Researcher: A methionine on a target helix, flanked by an aspartate and a histidine, marks this site on an anti-sigma regulatory factor (Ser/Thr protein kinase) from Duganella. The binder is an antibody Fv with heavy (HC) and light (LC) chains, each numbered sequentially.

The target is: MNVTLNHAVLMVAAQAAELRRAAAWLHSEAGARAVPEEDIARLDMCLHEAMANILDHSGLAAPAQIALRLQVQAQARSAVLTIADGGAPYDPTQAATPERPRTLEDTLPGGLGVVMLRGHSDQLDYAYRDGQNCLSVTVRWRAA

The starting Fv is: VH: EVQLVESGGGLVKPGGSLKLSCTASGFTFSKYGMSWVRQTPEKRLEWVAFIFSSGSSAYYPDTVKGRFTISRDNAENTLYLQMSSLKSEDTAIYYCARGKDTGLDYWGLGTTLTVSS VL: DIQMTQSPSSLSASLGGRVTITCKASQDIDKRLAWYQHKPGKGPRLLIHYTSRLQPGIPSRFSGSGSGRDYSFSISNLEPEDVATYYCLQFYAYLSFGAGTKLELK

The predicted pose of the binder on its target:
Amino acid sequence: MNVTLNHAVLMVAAQAAELRRAAAWLHSEAGARAVPEEDIARLDMCLHEAMANILDHSGLAAPAQIALRLQVQAQARSAVLTIADGGAPYDPTQAATPERPRTLEDTLPGGLGVVMLRGHSDQLDYAYRDGQNCLSVTVRWRAA
Amino acid sequence: EVQLVESGGGLVKPGGSLKLSCTASGFTFSKYGMSWVRQTPEKRLEWVAFIFSSGSSAYYPDTVKGRFTISRDNAENTLYLQMSSLKSEDTAIYYCARGKDTGLDYWGLGTTLTVSS
Amino acid sequence: DIQMTQSPSSLSASLGGRVTITCKASQDIDKRLAWYQHKPGKGPRLLIHYTSRLQPGIPSRFSGSGSGRDYSFSISNLEPEDVATYYCLQFYAYLSFGAGTKLELK
Repeated sequence: MNVTLNHAVLMVAAQAAELRRAAAWLHSEAGARAVPEEDIARLDMCLHEAMANILDHSGLAAPAQIALRLQVQAQARSAVLTIADGGAPYDPTQAATPERPRTLEDTLPGGLGVVMLRGHSDQLDYAYRDGQNCLSVTVRWRAA
Repeated sequence: EVQLVESGGGLVKPGGSLKLSCTASGFTFSKYGMSWVRQTPEKRLEWVAFIFSSGSSAYYPDTVKGRFTISRDNAENTLYLQMSSLKSEDTAIYYCARGKDTGLDYWGLGTTLTVSS
Repeated sequence: DIQMTQSPSSLSASLGGRVTITCKASQDIDKRLAWYQHKPGKGPRLLIHYTSRLQPGIPSRFSGSGSGRDYSFSISNLEPEDVATYYCLQFYAYLSFGAGTKLELK
């Protein structure tokens, strides 16, 4: 077995219309690699929140690209979705820190916010490398 | 000003179907995720469905999964809830609510569904 | 599914007094907790988000606190318009509401 067989990549434009294409890709690739439906839903929630955050906060001008990578280790019953963008450094794992005062301007449109990423993932990691924000979302499931 | 107006409630027999609508104004509807929440006769609030701003994905609690479908028409600023296989436990006031990183920040006045033989 | 246990189910208090309502989550929700006021014939009104942050336009006599699994909501200087049912909401993983607390004035 080859490591590349458990890996899929998609490039999408930083545009709201691309969310449907990204979600369809995720469902197809995770399903083909035997990720359980409920865990595909968890990854899908995180994908939407991460992409909405990039679209609303990153300063990216269209038609900048977002790189999506799915890696599934079926024997370990684990999947990692990585979402990468070339915007200014922005760590969404720290973004909803409410200790600082918020104004109306700080309350942004979108889903239910970055906090849902933590609630729907088993692990959430951020790194800024090679000029890109890289957010990795891990889900793990029990043996069938 | 943000306004959310629900409609389409009524009296339905068990096993029946009904579609609720919510018309939004006063904000850019296509930028926000949206939710349906219901209040039961016992005055409990229950989350029913959520849909992302693009309409590409939707989520449900187990109590309604497979029976209810949330959808949206961003060109018409309208949110929908298609309900089928209705049970007496679905009797409630159904609210349309706007998603934010602060939770559900604006709600409509609700529309009433009664499921009774 | 995260369960929210809200206490008490009802309260009766005097004008100008103070009340406290609690919510306990079945797991740590990292302060992702909101408080709502609900009056008959109206939609719920968001009072407090992220445990302690007042929404714009909400009087400072409303307050919230807590962390981990344990959260509290208080109203001081009770006024007649505070007669309502109050709910907590967790938004850490999906959405779950507490059972509600009906507040009445004596």

How is each step judged?

Modeller: Against the template, the best design so far. All structures and effects on binding are computed predictions, not measurements.

Researcher: What does HC D101I with LC P56M do?

Modeller: HC Asp101 forms a salt bridge with target Arg102, while LC Pro56 has no lasting contact. The pair is predicted to be neutral, so the template stays. Ile101 meets target Gly111 in a shifted pose, and Met56 finds no partner. New packing may offset the lost bridge.

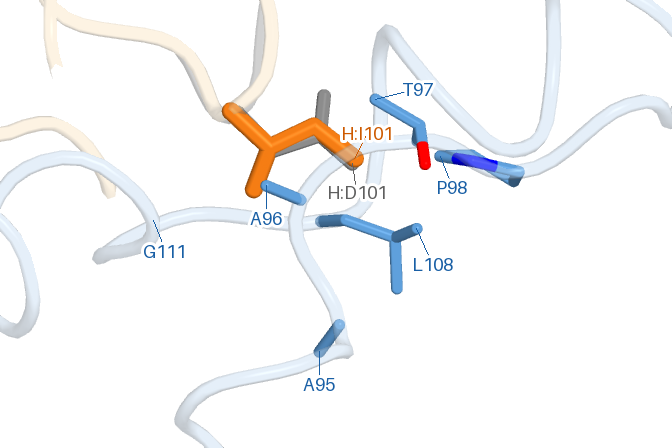
HC D101I near target Leu108 and Gly111, with the old side chain gray, the new one orange and the target blue. Only one of the repeated predictions is pictured each time, with dashes for its possible hydrogen bonds; some don't hold up in repeat predictions, and the text doesn't count them.

Researcher: And LC Y50F/Y94E?

Modeller: Tyr50 rests on target Pro98, and Tyr94 on target Met45 and His120. Predicted affinity decreases. No reliable pose emerges; a carboxylate beside methionine may be costly, but the substitutions are not separated.

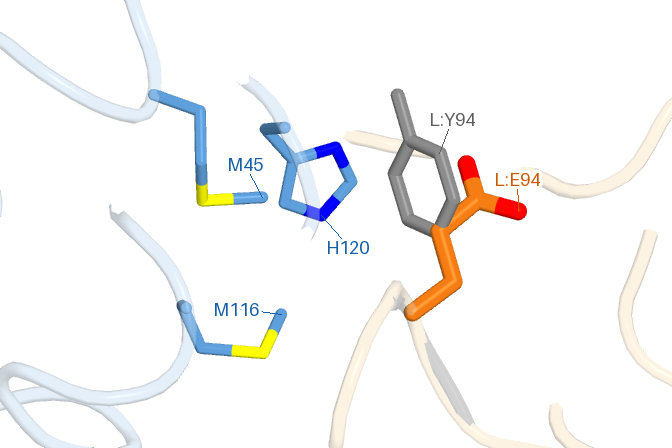
LC Y94E overlaid on the template pose near target Met45, Met116 and His120.

Researcher: What about HC G33N/T102Y?

Modeller: Gly33 in CDR-H1 shares a backbone hydrogen bond with target Gly110, and Thr102 in CDR-H3 grazes target Thr107. This is predicted to be beneficial and becomes the template. The pose shifts, Asn33 only brushes Gly110, and Tyr102 lies against target Pro101. The ring plausibly buries more surface, though either substitution could contribute.

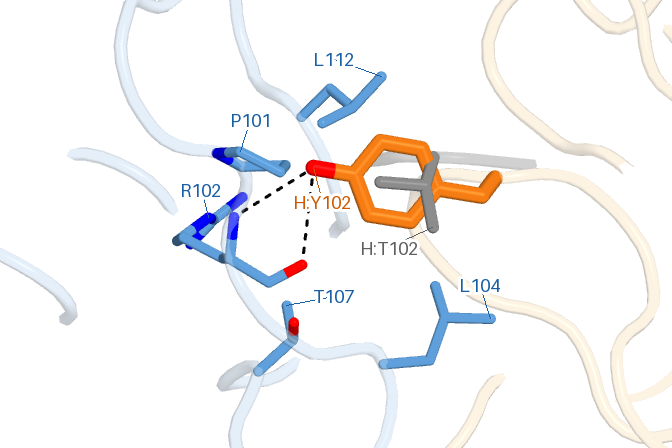
HC T102Y with target Pro101 and Thr107.

Researcher: How does LC A93L/Y94S fare?

Modeller: In CDR-L3, Ala93 sits against target Gly119, and Tyr94 against target Met45 and His120. Predicted affinity decreases sharply. Without a dependable pose, I can only suggest crowding by leucine or loss of the ring's packing.

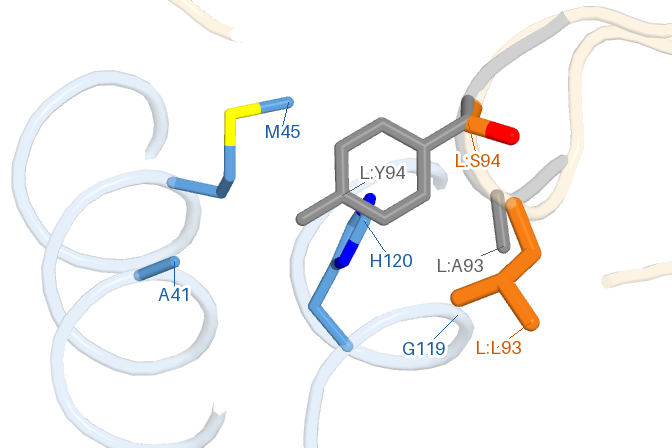
LC A93L/Y94S overlaid on the template pose near target Met45, Gly119 and His120.

Researcher: And HC F52D/Y59R?

Modeller: In CDR-H2, Phe52 covers target Met45 and His48, while Tyr59 contacts target Ala41 and Met45 and hydrogen-bonds to Asp44. The step is predicted to be strongly deleterious. The pose is uncertain, but charged groups probably replace those aromatic surfaces poorly.

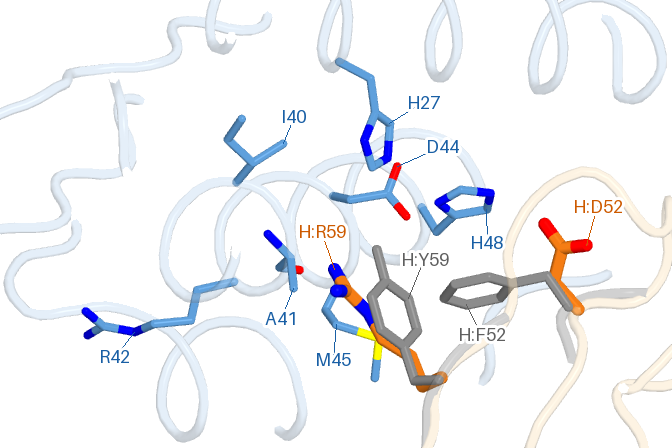
HC F52D/Y59R overlaid on the template pose near target Asp44, Met45 and His48.

Researcher: What of HC Y102L with LC R32Y?

Modeller: HC Tyr102 touches target Pro101, and LC Arg32 touches target Val115. Predicted affinity decreases. Leu102 reaches target Met45 and the new tyrosine hydrogen-bonds to the Val115 backbone, but CDR-L3 loses contacts with target Arg118, Gly119 and His120, perhaps outweighing those gains.

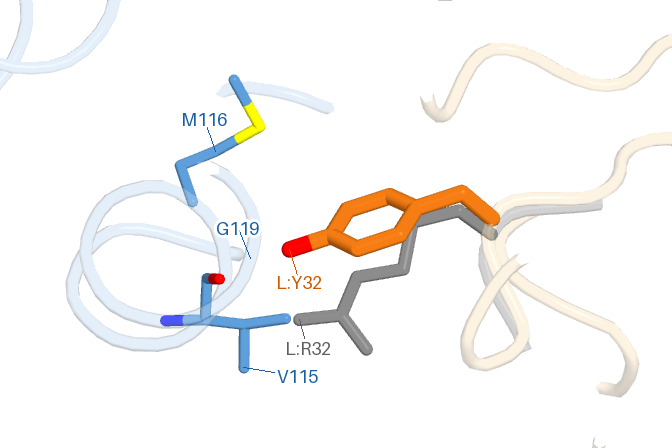
LC R32Y with target Val115, Met116 and Gly119.

Researcher: And LC Y92N/A93S?

Modeller: Tyr92 lies against target Arg118 and Gly119, and Ala93 against Gly119. Predicted affinity increases, making this the template. Both new residues touch the target only lightly, but HC Asp101 now meets target Val115, and HC Tyr102 contacts target Met116 and hydrogen-bonds to His120. A less bulky CDR-L3 may let CDR-H3 settle there.

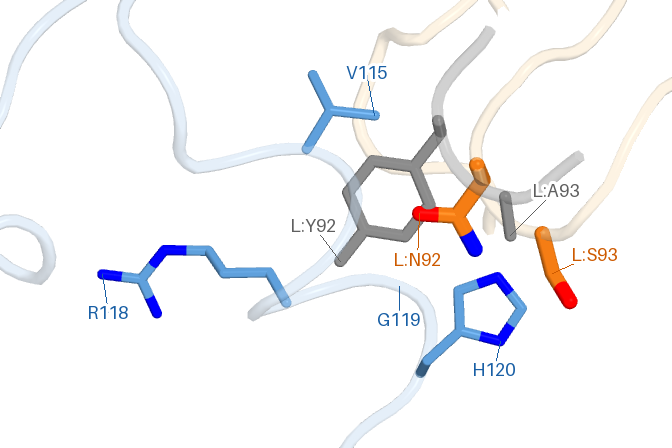
LC Y92N/A93S with target Arg118, Gly119 and His120.

Researcher: What happens with HC F52L/D105F?

Modeller: Phe52 contacts target Met45, His48 and Met116; Asp105 contacts target Pro109. This is predicted to be strongly deleterious, and the pose is unresolved. Losing the Phe52 ring is again a suspect, though again a second substitution accompanies it.

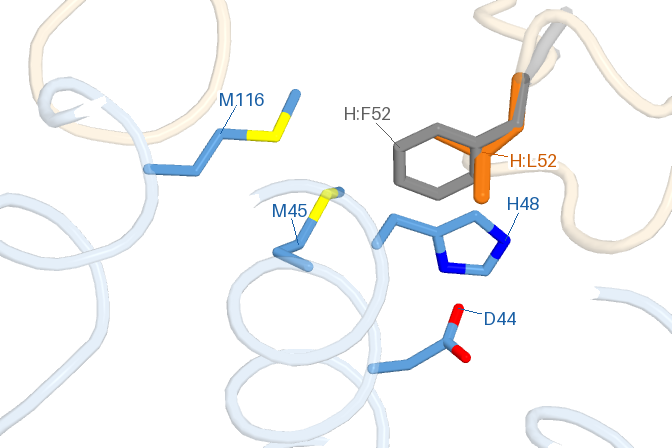
HC F52L overlaid on the template pose near target Met45, His48 and Met116.

Researcher: And HC Y32W?

Modeller: Tyr32 has no persistent contact in this template. The substitution is predicted to be beneficial and is carried forward. Trp32 reaches target Glu105, probably thanks to its larger ring. As the pose shifts, HC Phe50, Phe52 and Tyr59 gain contacts with target Met45, Asp44 and His27, respectively.

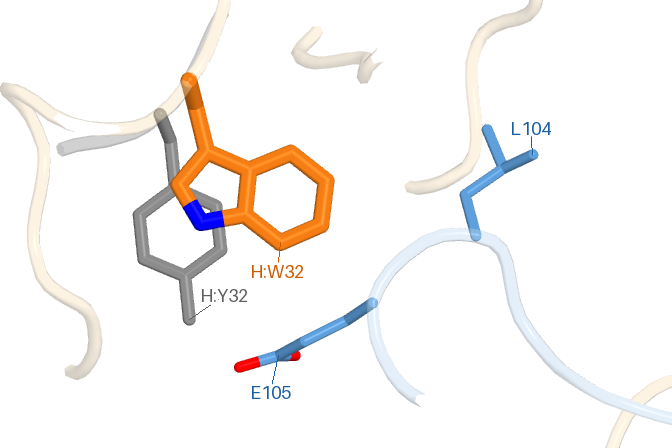
HC Y32W with target Leu104 and Glu105.

Researcher: How about HC Y59L with LC N92Y?

Modeller: Tyr59 hydrogen-bonds to target His27 and Asp44, while Asn92 skims target His120. The pair is predicted to be neutral and is not kept. In a different pose, Leu59 meets target Met45, Met116 and His120, and Tyr92 engages target Arg118. One interface seems to be traded for a comparable one.

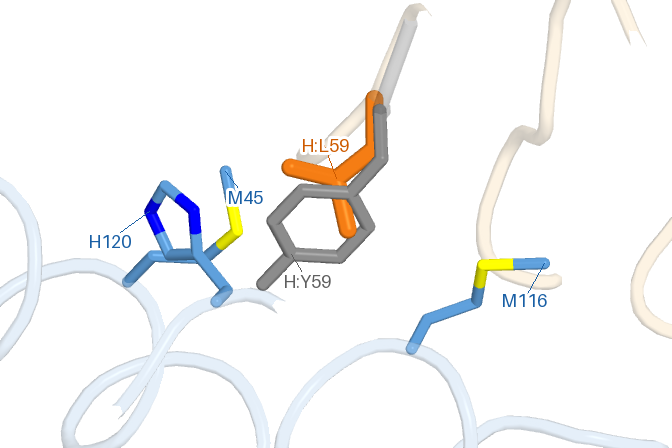
HC Y59L with target Met45, Met116 and His120.

Researcher: And LC N92Y alone?

Modeller: Asn92 again starts with its faint contact to target His120. Predicted affinity decreases. Tyr92 rests on target Gly119, but HC Asp101 loses its hydrogen bond to His120 and LC Tyr94 leaves target Ala41. The ring appears to gain its contact at other residues' expense.

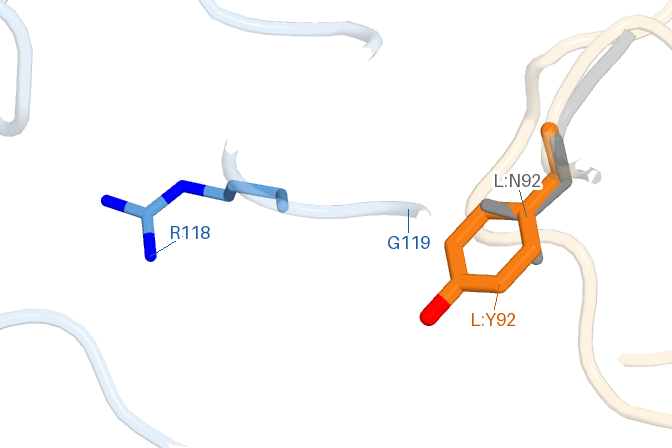
LC N92Y with target Arg118 and Gly119.

Researcher: What does LC S93A do?

Modeller: Ser93 hydrogen-bonds to target Glu38. Predicted affinity is essentially unchanged, and serine stays. Alanine has no stable contact, so that bond seems to add little, perhaps because water can replace it.

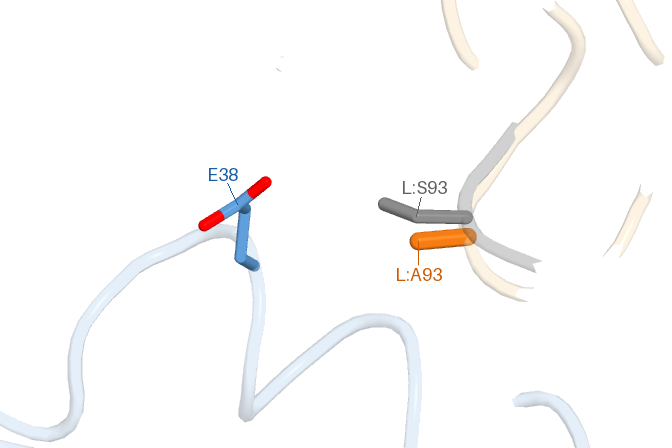
LC S93A with target Glu38.

Researcher: And HC Y102T?

Modeller: Tyr102 now lies against target Met45 and His120. The reversion is predicted to be strongly deleterious. Threonine holds neither contact, HC Phe50 leaves Met45, and HC Asp101 leaves His120. This suggests that the ring both fills space and steadies its neighbours.

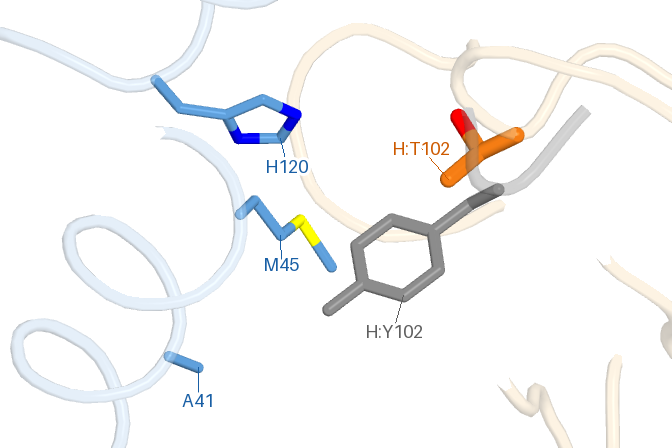
HC Y102T with target Ala41, Met45 and His120.

Researcher: What about LC F91V/S93A?

Modeller: Phe91 has no regular target partner, and Ser93 bonds to target Glu38. Predicted affinity decreases greatly. Val91 remains unengaged, Ala93 brushes target His120, and CDR-H2 contacts rearrange. Since S93A alone is predicted to be neutral, suspicion falls on F91V.

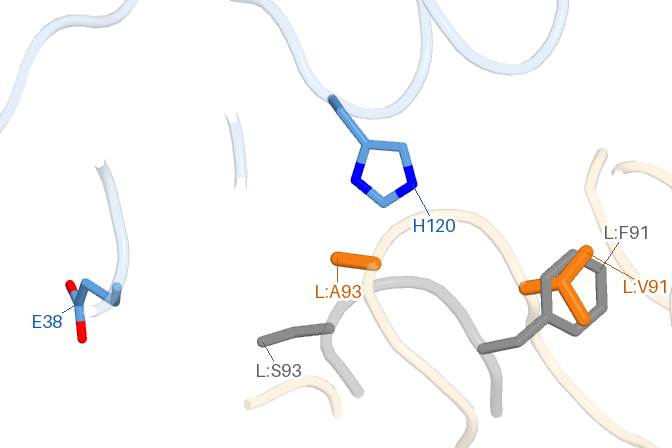
LC F91V/S93A with target Glu38 and His120.

Researcher: And LC F91V by itself?

Modeller: It removes the same ring, which lacks a consistent target contact, and is predicted to be strongly deleterious. Val91 grazes target Val115, while HC Trp32, Phe50 and Phe52 lose target Glu105, Met45 and Asp44, respectively. Direct contacts at position 91 do not explain this; phenylalanine may brace the binding loops from within.

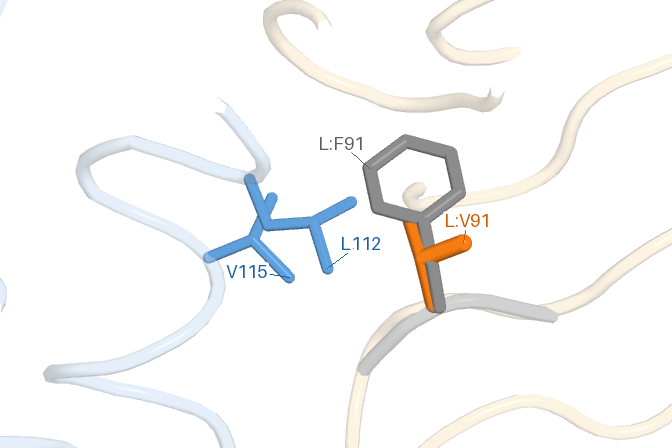
LC F91V with target Leu112 and Val115.

Researcher: How does LC F91V/N92Y compare?

Modeller: Of the old pair, only Asn92 touches the target, lightly at His120. Predicted affinity decreases steeply. Tyr92 meets target Gly119, but the same HC contacts disappear, consistent with the effect of F91V alone.

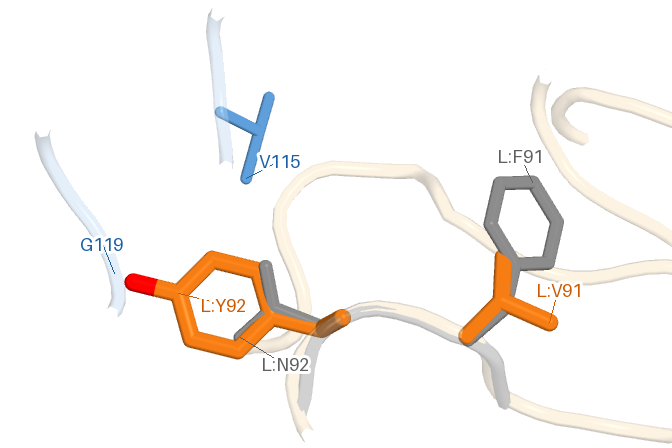
LC F91V/N92Y with target Val115 and Gly119.

Researcher: And HC N33G/G99A?

Modeller: Asn33 just reaches target Met45, and Gly99 has no settled contact. The step is predicted to be strongly deleterious. Both replacements brush target Gly110, and HC Trp32, Phe50 and Phe52 again lose contacts. Adding or removing glycine can alter loop shape, which may explain this, but neither substitution is isolated.

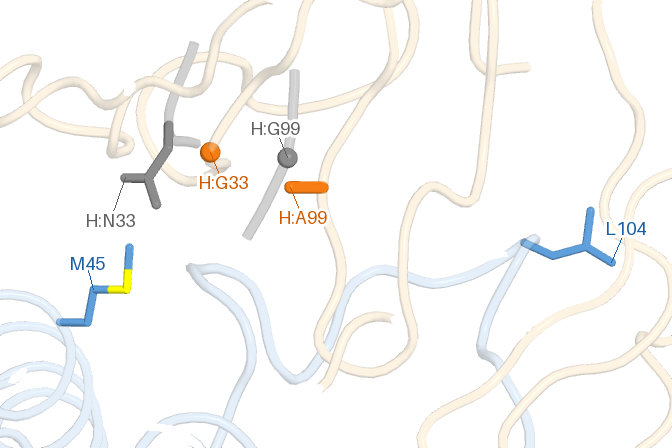
HC N33G/G99A with target Met45 and Leu104.

Researcher: Which design is best overall?

Modeller: The one carrying HC Y32W/G33N/T102Y and LC Y92N/A93S. Its predicted affinity is far above the starting design's, and its interface is modelled with confidence.

Its sequence is: VH: EVQLVESGGGLVKPGGSLKLSCTASGFTFSKWNMSWVRQTPEKRLEWVAFIFSSGSSAYYPDTVKGRFTISRDNAENTLYLQMSSLKSEDTAIYYCARGKDYGLDYWGLGTTLTVSS VL: DIQMTQSPSSLSASLGGRVTITCKASQDIDKRLAWYQHKPGKGPRLLIHYTSRLQPGIPSRFSGSGSGRDYSFSISNLEPEDVATYYCLQFNSYLSFGAGTKLELK

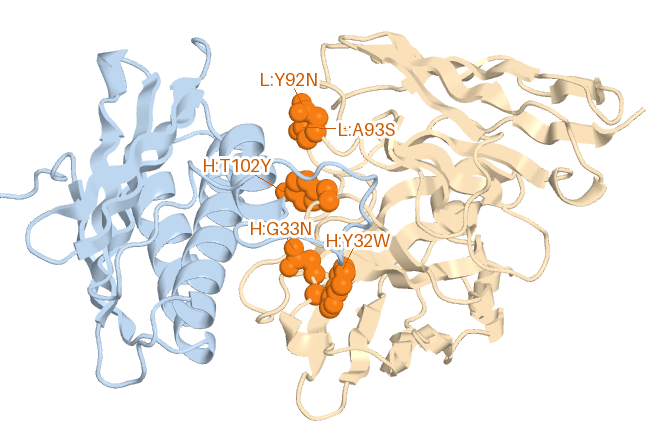
The final complex, with the target pale blue, the binder pale orange and the side chains that differ from the start as orange spheres.

Researcher: What does this target want from a binder?

Modeller: The predictions favor aromatic rings around target Met45, supplied by HC Phe50, Phe52 and Tyr102, with the clearest evidence for Tyr102. Hydrogen bonds surround them: HC Ser56 to target His48, HC Ser57 and Tyr59 to target Asp44, and HC Asp101 to target His120. At target Glu105, they favor the large ring of HC Trp32, alongside a salt bridge from HC Arg98.

They also favor keeping LC Phe91 and a compact asparagine at LC 92, while LC 93 accepts serine or alanine. HC Asn33, HC Gly99 and LC Tyr94 look worth retaining, though that rests on paired substitutions. They argue against swapping the rings near target Met45 for charges, adding bulk at LC 92, or shrinking a residue merely because it makes no target contact.